A glutamine on a surface helix of the target, an antibiotic biosynthesis monooxygenase from a Chloroflexota bacterium, sat where all three binding loops of a nanobody met. No experiments were involved: both the structures and the effects on binding were computational predictions.

Target sequence: MYAQVSSITLQPGKVDEWLAITRDAILPAAQERPGFVSALILVDREKHTGIGISIWETEADVDAVASSGFYQEQVAKVAGCLVGTAERQVLEVAIQVRR

Starting nanobody: QVQLQESGGGLVQAGGSLRLSCAASERTSSIISMGWFRQGPGKEREFAAAIFLSSGFAYYADSVKGRFTISRDNDKNTVYLQMNSLKPDDTAVYYCAAMSPRNSKFGPGPESWDYWGQGTQVTVSS

Computed backbone of the complex, before any changes:
Amino acid sequence: MYAQVSSITLQPGKVDEWLAITRDAILPAAQERPGFVSALILVDREKHTGIGISIWETEADVDAVASSGFYQEQVAKVAGCLVGTAERQVLEVAIQVRR
Amino acid sequence: QVQLQESGGGLVQAGGSLRLSCAASERTSSIISMGWFRQGPGKEREFAAAIFLSSGFAYYADSVKGRFTISRDNDKNTVYLQMNSLKPDDTAVYYCAAMSPRNSKFGPGPESWDYWGQGTQVTVSS
Repeated sequence: MYAQVSSITLQPGKVDEWLAITRDAILPAAQERPGFVSALILVDREKHTGIGISIWETEADVDAVASSGFYQEQVAKVAGCLVGTAERQVLEVAIQVRR
Repeated sequence: QVQLQESGGGLVQAGGSLRLSCAASERTSSIISMGWFRQGPGKEREFAAAIFLSSGFAYYADSVKGRFTISRDNDKNTVYLQMNSLKPDDTAVYYCAAMSPRNSKFGPGPESWDYWGQGTQVTVSS
């Protein structure tokens, strides 16, 4: 499995708008893509930073998220909330534990 | 190698309309989005509008929202910017830009765009 990690800085006062768009538009669209497994949306409300983590079955699935333009389209939906650029990383999920 | 060619600029009265076109080279399979930036006299180049070629999702700067409409013709590798209700403040050189898939950074600024046209002048007289 592979993780996409997207890191952002948010304009003051835009955290809840970012979360709403993520819940209502971005995550529903992501769940329809081939290989989507799960997601976590992390926020630091004091620093106005956010991290979206999504888990994908294969490297090809997560690479297609960016190569298709899907990732960039989702970030464009929240561009009005951002300061600067969103930063994307792809990492292998080496260890995962669930209860 | 993507080459972009703009057309459609010119002089227009305030309240008028213009339509800009931007054609990409036929070998454009690596382009995911096309859009328009503009640079007014003494100003920085700023984002105006863009469209994602596969989905048709379009997005706009607040300053042009409701007045400008971006559209695409994928068969011609061309995007269009319909500019209505033009104001003197819309006077600028309009640059076509194209975005390739990037794995690390994305934002509305010009740093996220890989290919640029030569620009076309739009002048809105009062």

Numbering ran sequentially along each chain, without an antibody scheme. That glutamine, Q72, was surrounded by the binder's I32 in CDR1, F52 in CDR2, and M99, R102 and F106 in CDR3. Nearby, the binder's S55 hydrogen-bonded to target E73, and its F57 lay over target E73, A76 and K77. CDR3 also ran beside a neighbouring segment of the target, where binder S104 and F106 paired backbone to backbone with R88 and A86, and binder K105 formed a salt bridge with E87. Each trial edited the working design, meaning the best one so far.

## Trial 1: F106L

F106L in CDR3 was predicted to be neutral. Phenylalanine had rested against target Q72, V75 and A76, whereas leucine met Y71, Q72 and V75 and kept the backbone hydrogen bond to A86. Binder E111 lost touch with target T85. An aromatic ring seemed dispensable here, but the working design stayed as it was.

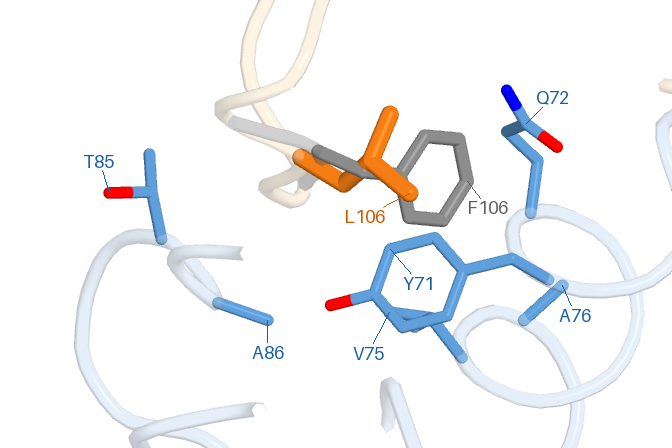
F106L near target Y71, Q72, V75 and A86, with the old side chain gray, the new one orange and target residues blue. Here and below, any dashes link polar atoms that lie close in one sampled model; the text follows the consensus of the predictions, so the two can differ.

## Trial 2: I32V and S104T

With I32V in CDR1 and S104T in CDR3, predicted affinity rose, and both edits were carried forward. The shorter valine still reached target G69 and Q72, and threonine preserved the backbone pairing with R88. Around them, binder K105 gained target T85, binder P108 gained A79, and binder F106 traded V75 and A76 for Y71. Threonine's branched side chain suits an extended backbone and may have steadied the loop, though neither edit was tested alone.

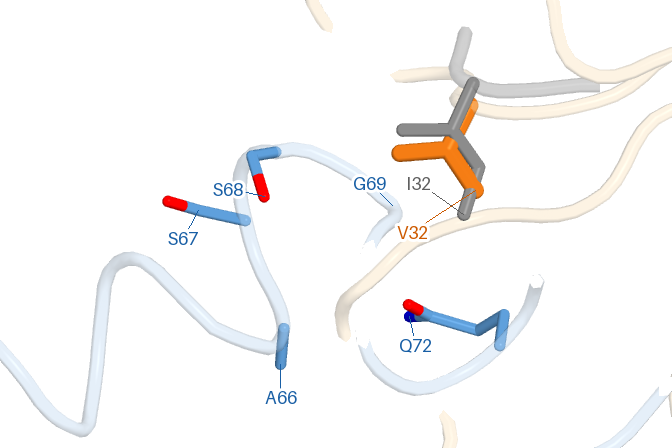
I32V beside target S67, G69 and Q72.

## Trial 3: F52H and K105I

Combining F52H in CDR2 with K105I in CDR3 made the nanobody far less likely to bind, by the model. Phenylalanine had covered target Q72, E73 and A76, while lysine had lain along T85 and E87. The variant could not be placed reliably, so its contacts were unknown. A smaller, more polar ring and the loss of a charge near E87 were both plausible causes.

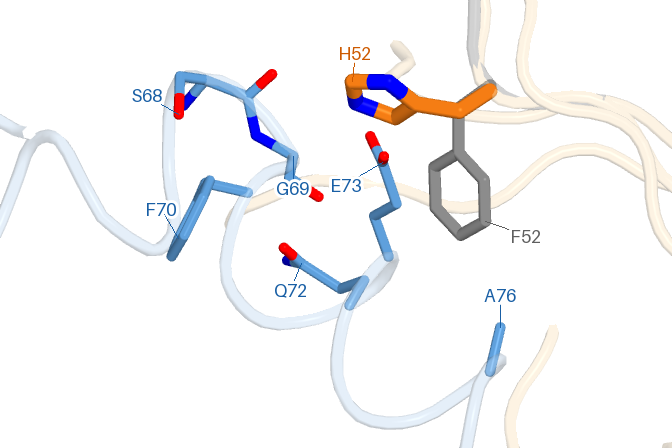
F52H laid onto the earlier design's pose, near target Q72, E73 and A76.

## Trial 4: F106T

Predicted affinity was higher with F106T, which entered the working design. The ring had touched target Y71, Q72 and R88; threonine touched Q72 and V75 and retained the backbone bond to A86. Since leucine had been merely equivalent to phenylalanine, shedding the ring was probably not the whole explanation. Threonine's preference for strand-like geometry may have supported the backbone pairing, with its methyl group supplying enough nonpolar contact.

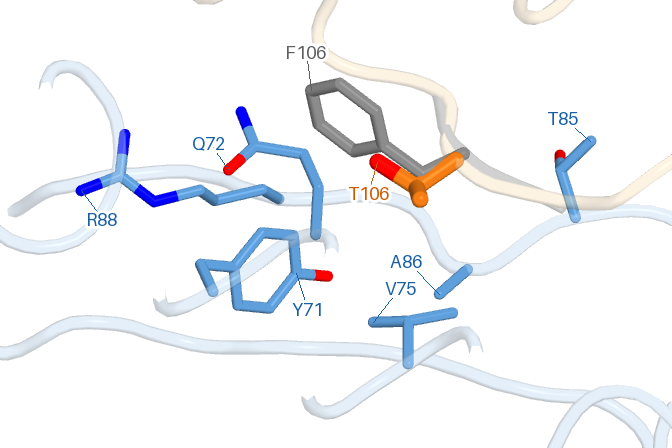
F106T among target Y71, Q72, V75, A86 and R88.

## Trial 5: F52Y and P108Y

F52Y in CDR2 and P108Y in CDR3 were together predicted to be strongly deleterious. Y52 kept phenylalanine's contacts with target Q72, E73 and A76 and added a hydrogen bond to the Q72 backbone. Y108 extended proline's contact with target A79 to G80. These gains did not explain the result, although burying a hydroxyl or giving up proline's rigidity could have carried a cost.

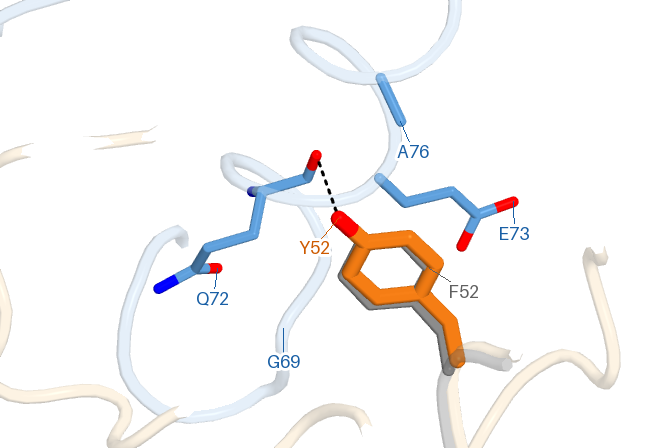
F52Y against target Q72, E73 and A76.

## Trial 6: P101N and K105F

After two CDR3 edits, P101N and K105F, predicted affinity fell sharply. Asparagine stayed against target S67, as proline had, and hydrogen-bonded to its backbone. F105, however, only grazed target T85 and A86. The salt bridge to E87 disappeared, as did a hydrogen bond from binder T104 to the same glutamate. Leaving that acid without its partners was a likely cost, though the loss of proline may have contributed.

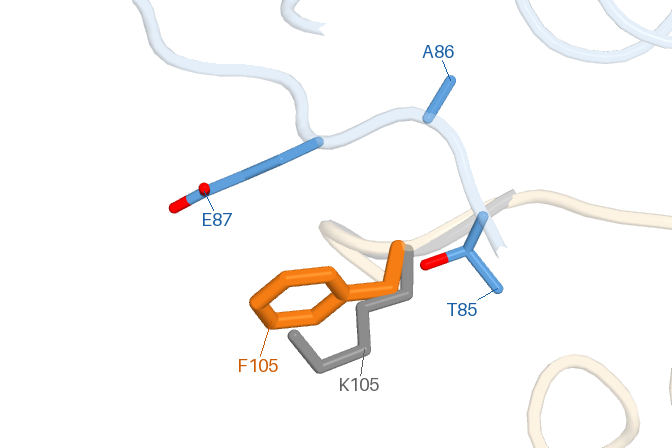
K105F beside target T85, A86 and E87.

## Trial 7: K105L

The variant carrying K105L alone was expected to be a weaker binder. Leucine abandoned lysine's contact with target T85 and its salt bridge with E87, instead taking a place against Y71, Q72 and V75 and the backbone bond to A86. Binder N103 replaced T104 as the backbone partner of target R88. The loop had apparently slipped by one residue, which suggested that lysine helped hold its register by favoring the acidic side over the nonpolar one.

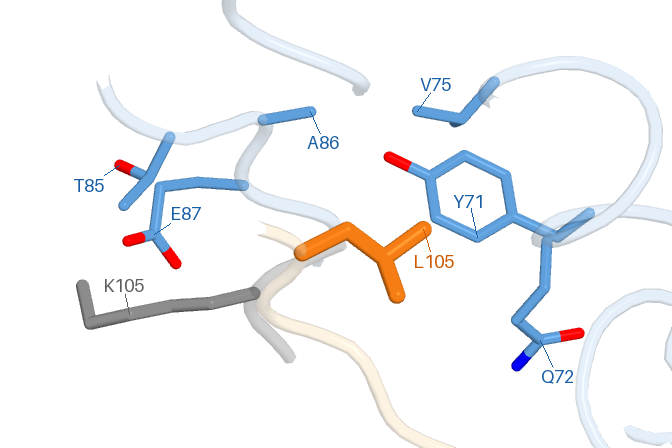
K105L with target Y71, Q72, V75, A86 and E87.

## Trial 8: P101L and S112N

P101L and S112N, both in CDR3, gave a much lower predicted affinity. Leucine added target Q72 to proline's contact with S67, and asparagine hydrogen-bonded to target T85, which serine had only brushed. Yet binder V32 left target G69 and Q72, and binder M99 also left Q72. New contacts elsewhere, including a salt bridge from binder D62 to target K14, hinted that the nanobody had shifted at the expense of its central packing.

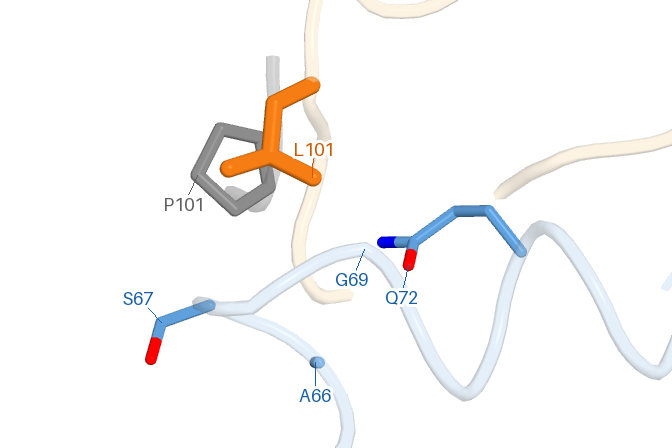
P101L near target S67, G69 and Q72.

## Trial 9: V32H

For V32H in CDR1, predicted affinity dropped steeply. Histidine met the same target residues as valine, G69 and Q72, and binder F57, Y59 and T106 even gained contacts, so the contacts offered no clear explanation. Possibly a polar ring was a poor match for the bare backbone at target G69, where aliphatic side chains had fitted.

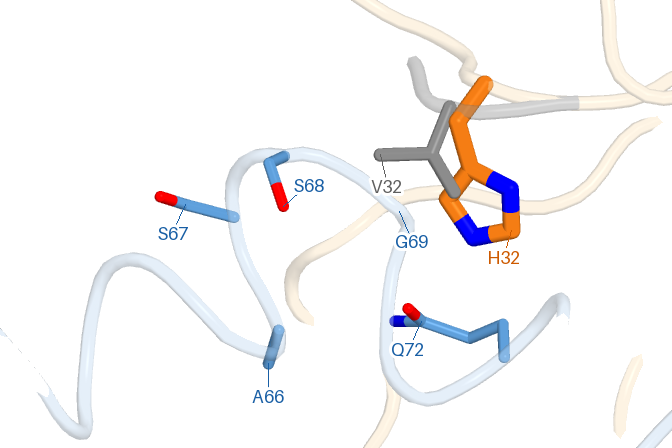
V32H next to target G69 and Q72.

## Trial 10: S112D

S112D in CDR3 was predicted to be highly deleterious. Like serine, aspartate made only marginal contact with target T85. The losses lay elsewhere: binder T104 no longer hydrogen-bonded to target E87, binder K105 left T85, and binder V32 left Q72. A negative charge next to binder E111 may have disturbed the loop, showing how a peripheral residue could affect contacts it did not make.

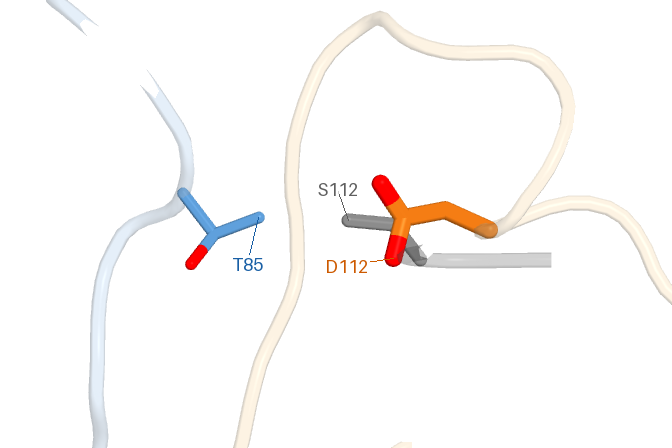
S112D near target T85.

## Trial 11: F57Y and S112A

With F57Y in CDR2 and S112A in CDR3, the nanobody was expected to be a stronger binder, and it became the working design. Phenylalanine had by then been touching only target E73; tyrosine also reached K77, a charged neighbourhood suited to a ring with a polar tip. Alanine, like serine, hardly met target T85. Binder Y59 gained target A79 and binder T106 gained Y71, but the credit could not be divided between the edits.

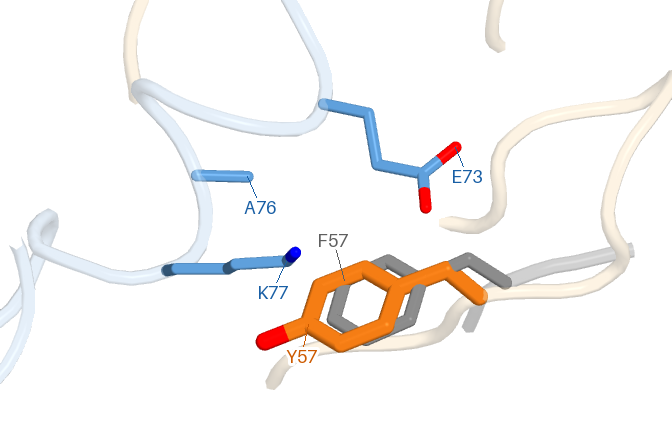
F57Y over target E73, A76 and K77.

## Trial 12: P101G and T104S

Predicted affinity was essentially unchanged by P101G and T104S in CDR3, and neither was kept. Glycine replaced proline's packing against target S67 with glancing contact around A66, S67 and Q72. Serine preserved threonine's hydrogen bond to target E87 and its backbone pairing with R88. Unless the edits offset each other, proline was dispensable, and the hydroxyl at 104 probably mattered more than the methyl group.

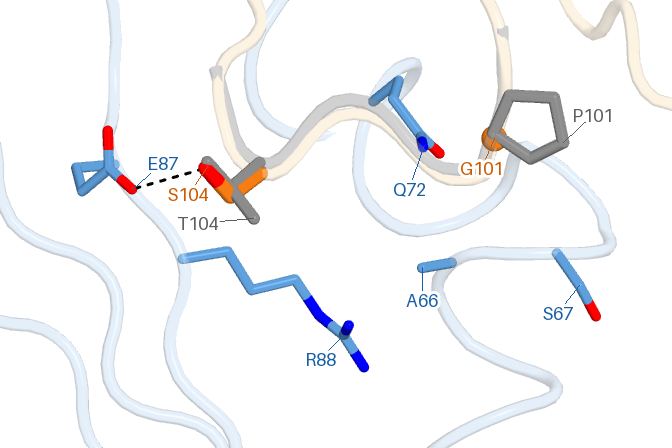
T104S and P101G with target S67, Q72, E87 and R88.

## Trial 13: F52R and A112N

The model judged a variant with F52R in CDR2 and A112N in CDR3 much less likely to bind. No dependable complex emerged to compare with phenylalanine's cover of target Q72, E73 and A76 or alanine's slight contact with T85. Arginine might have paired with target E73, but was perhaps a poor substitute for a flat nonpolar face. Asparagine at 112 had also accompanied the predicted loss in trial 8, so either edit could have been responsible.

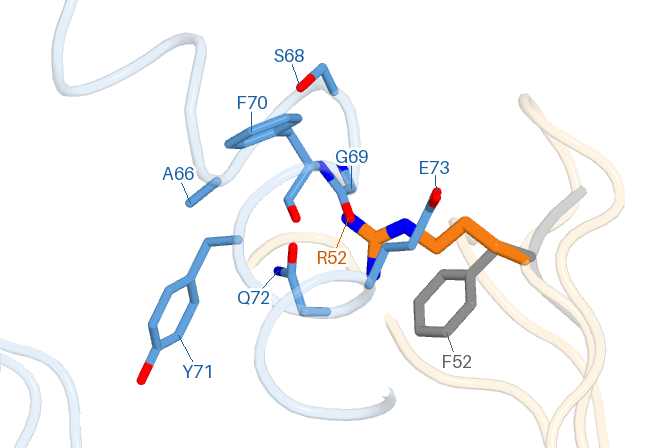
F52R laid onto the earlier design's pose, near target G69, Q72 and E73.

## Trial 14: V32S and S100Q

Predicted affinity was far lower with V32S in CDR1 and S100Q in CDR3. Valine had rested against target G69 and Q72, and serine 100 had skimmed Q72, but neither replacement held a consistent contact. Binder M99, P101 and Y57 also lost target Q72, S67 and K77, respectively. Despite new contacts from binder D62, R102 and N103, the fit around the helix appeared to have loosened.

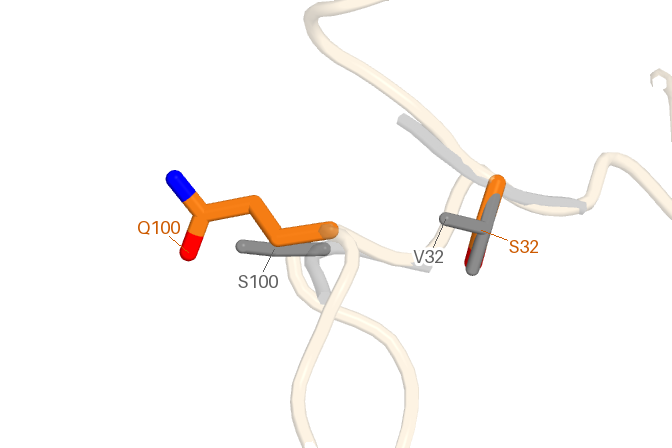
V32S and S100Q, with the old binder laid onto the new pose and no target residue close enough to draw.

## Trial 15: S55L and G107A

S55L in CDR2 with G107A in CDR3 left the nanobody far less likely to bind, by the model, and its position on the target was uncertain. Serine had hydrogen-bonded to target E73, and glycine had sat just within reach of V75. Leucine would have put nonpolar bulk beside an acid, while alanine may have restricted a bend that needed glycine's flexibility.

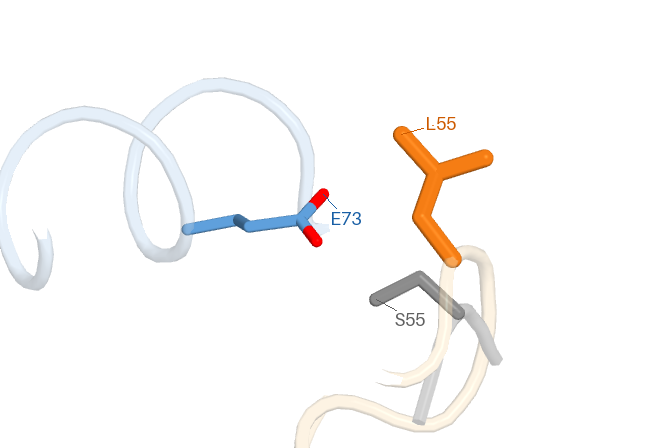
S55L beside target E73.

## Trial 16: S55A and G109R

The pair S55A in CDR2 and G109R in CDR3 was predicted to be neutral and was not adopted. Alanine gave up serine's hydrogen bond and only just reached target E73. Arginine lay against target G84 and T85, which glycine had scarcely touched. Either the hydrogen bond was worth little or the new packing compensated for it.

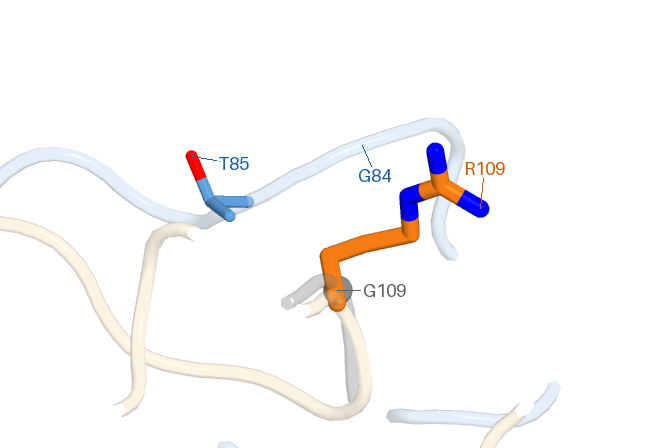
G109R along target G84 and T85.

## Trial 17: V32T and Y57V

On introducing V32T in CDR1 and Y57V in CDR2, predicted affinity fell a long way. Threonine kept valine's contact with target G69 but lost Q72. V57 had no lasting contact where tyrosine had spanned target E73 and K77. One edit added polarity without much change of shape and the other shortened a side chain's reach; either could have weakened packing along the helix.

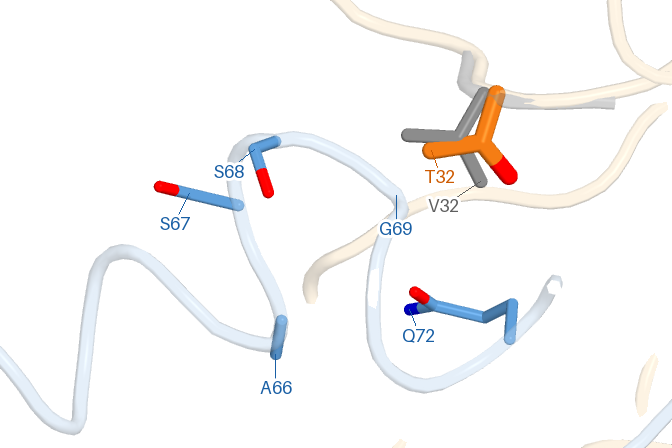
V32T near target G69 and Q72.

## Trial 18: F52Q and S55R

With F52Q and S55R in CDR2, the design was expected to be a much weaker binder. Arginine replaced serine's hydrogen bond to target E73 with a salt bridge. Glutamine, however, retained only E73 from phenylalanine's contacts, uncovering Q72 and A76, and binder T106 also lost Q72. The new charge pair apparently could not make up for the lost packing.

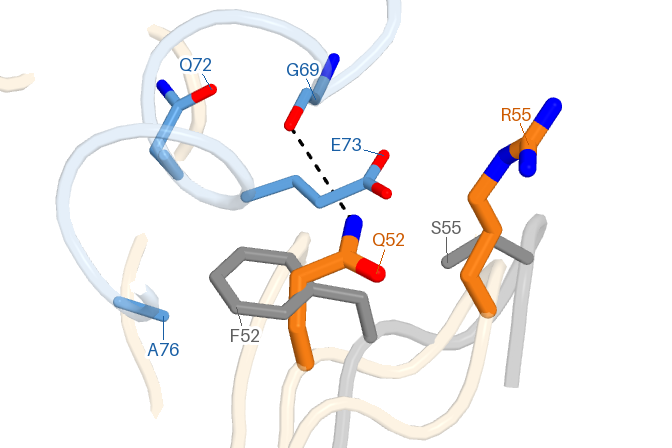
F52Q and S55R with target Q72, E73 and A76.

## The final design

The best design was the one from trial 11, carrying I32V, F57Y, S104T, F106T and S112A. Its predicted affinity was far higher than the starting nanobody's, and its interface was modelled with confidence.

Final sequence: QVQLQESGGGLVQAGGSLRLSCAASERTSSIVSMGWFRQGPGKEREFAAAIFLSSGYAYYADSVKGRFTISRDNDKNTVYLQMNSLKPDDTAVYYCAAMSPRNTKTGPGPEAWDYWGQGTQVTVSS

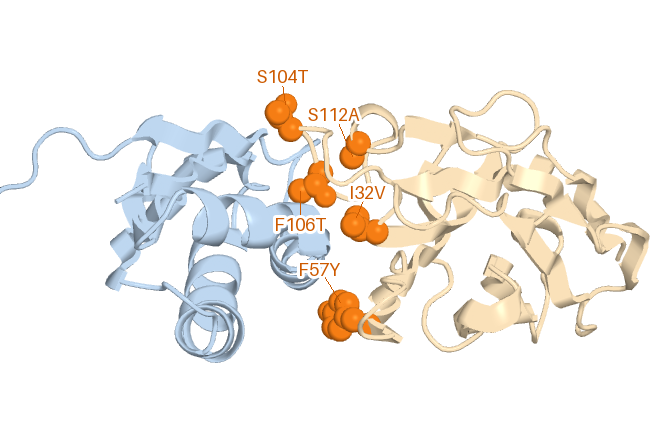
The whole final complex, with the target pale blue, the binder pale orange and side chains that differ from the start as orange spheres.

On the target's helix, the predictions favored close packing around Q72 by binder V32, F52, M99 and T106. Position 32 did best with a small aliphatic side chain and 52 with phenylalanine, although every replacement at 52 came with a second edit. An aromatic ring at 57, tyrosine in the best design, reached target E73 and K77, while small residues were tolerated at 55.

Along target T85 to R88, the predictions favored backbone pairing, supported by a hydroxyl at binder 104, lysine at 105 facing target E87, and threonine at 106. Proline or glycine served at binder 101, and a small uncharged residue at 112.

The changes to avoid, by these predictions, were polar residues at binder 32 or 52, hydrophobic replacements for K105, and aspartate or probably asparagine at 112. Designs that kept both the helix packing and the backbone pairing were favored over those that traded either for a new hydrogen bond or salt bridge.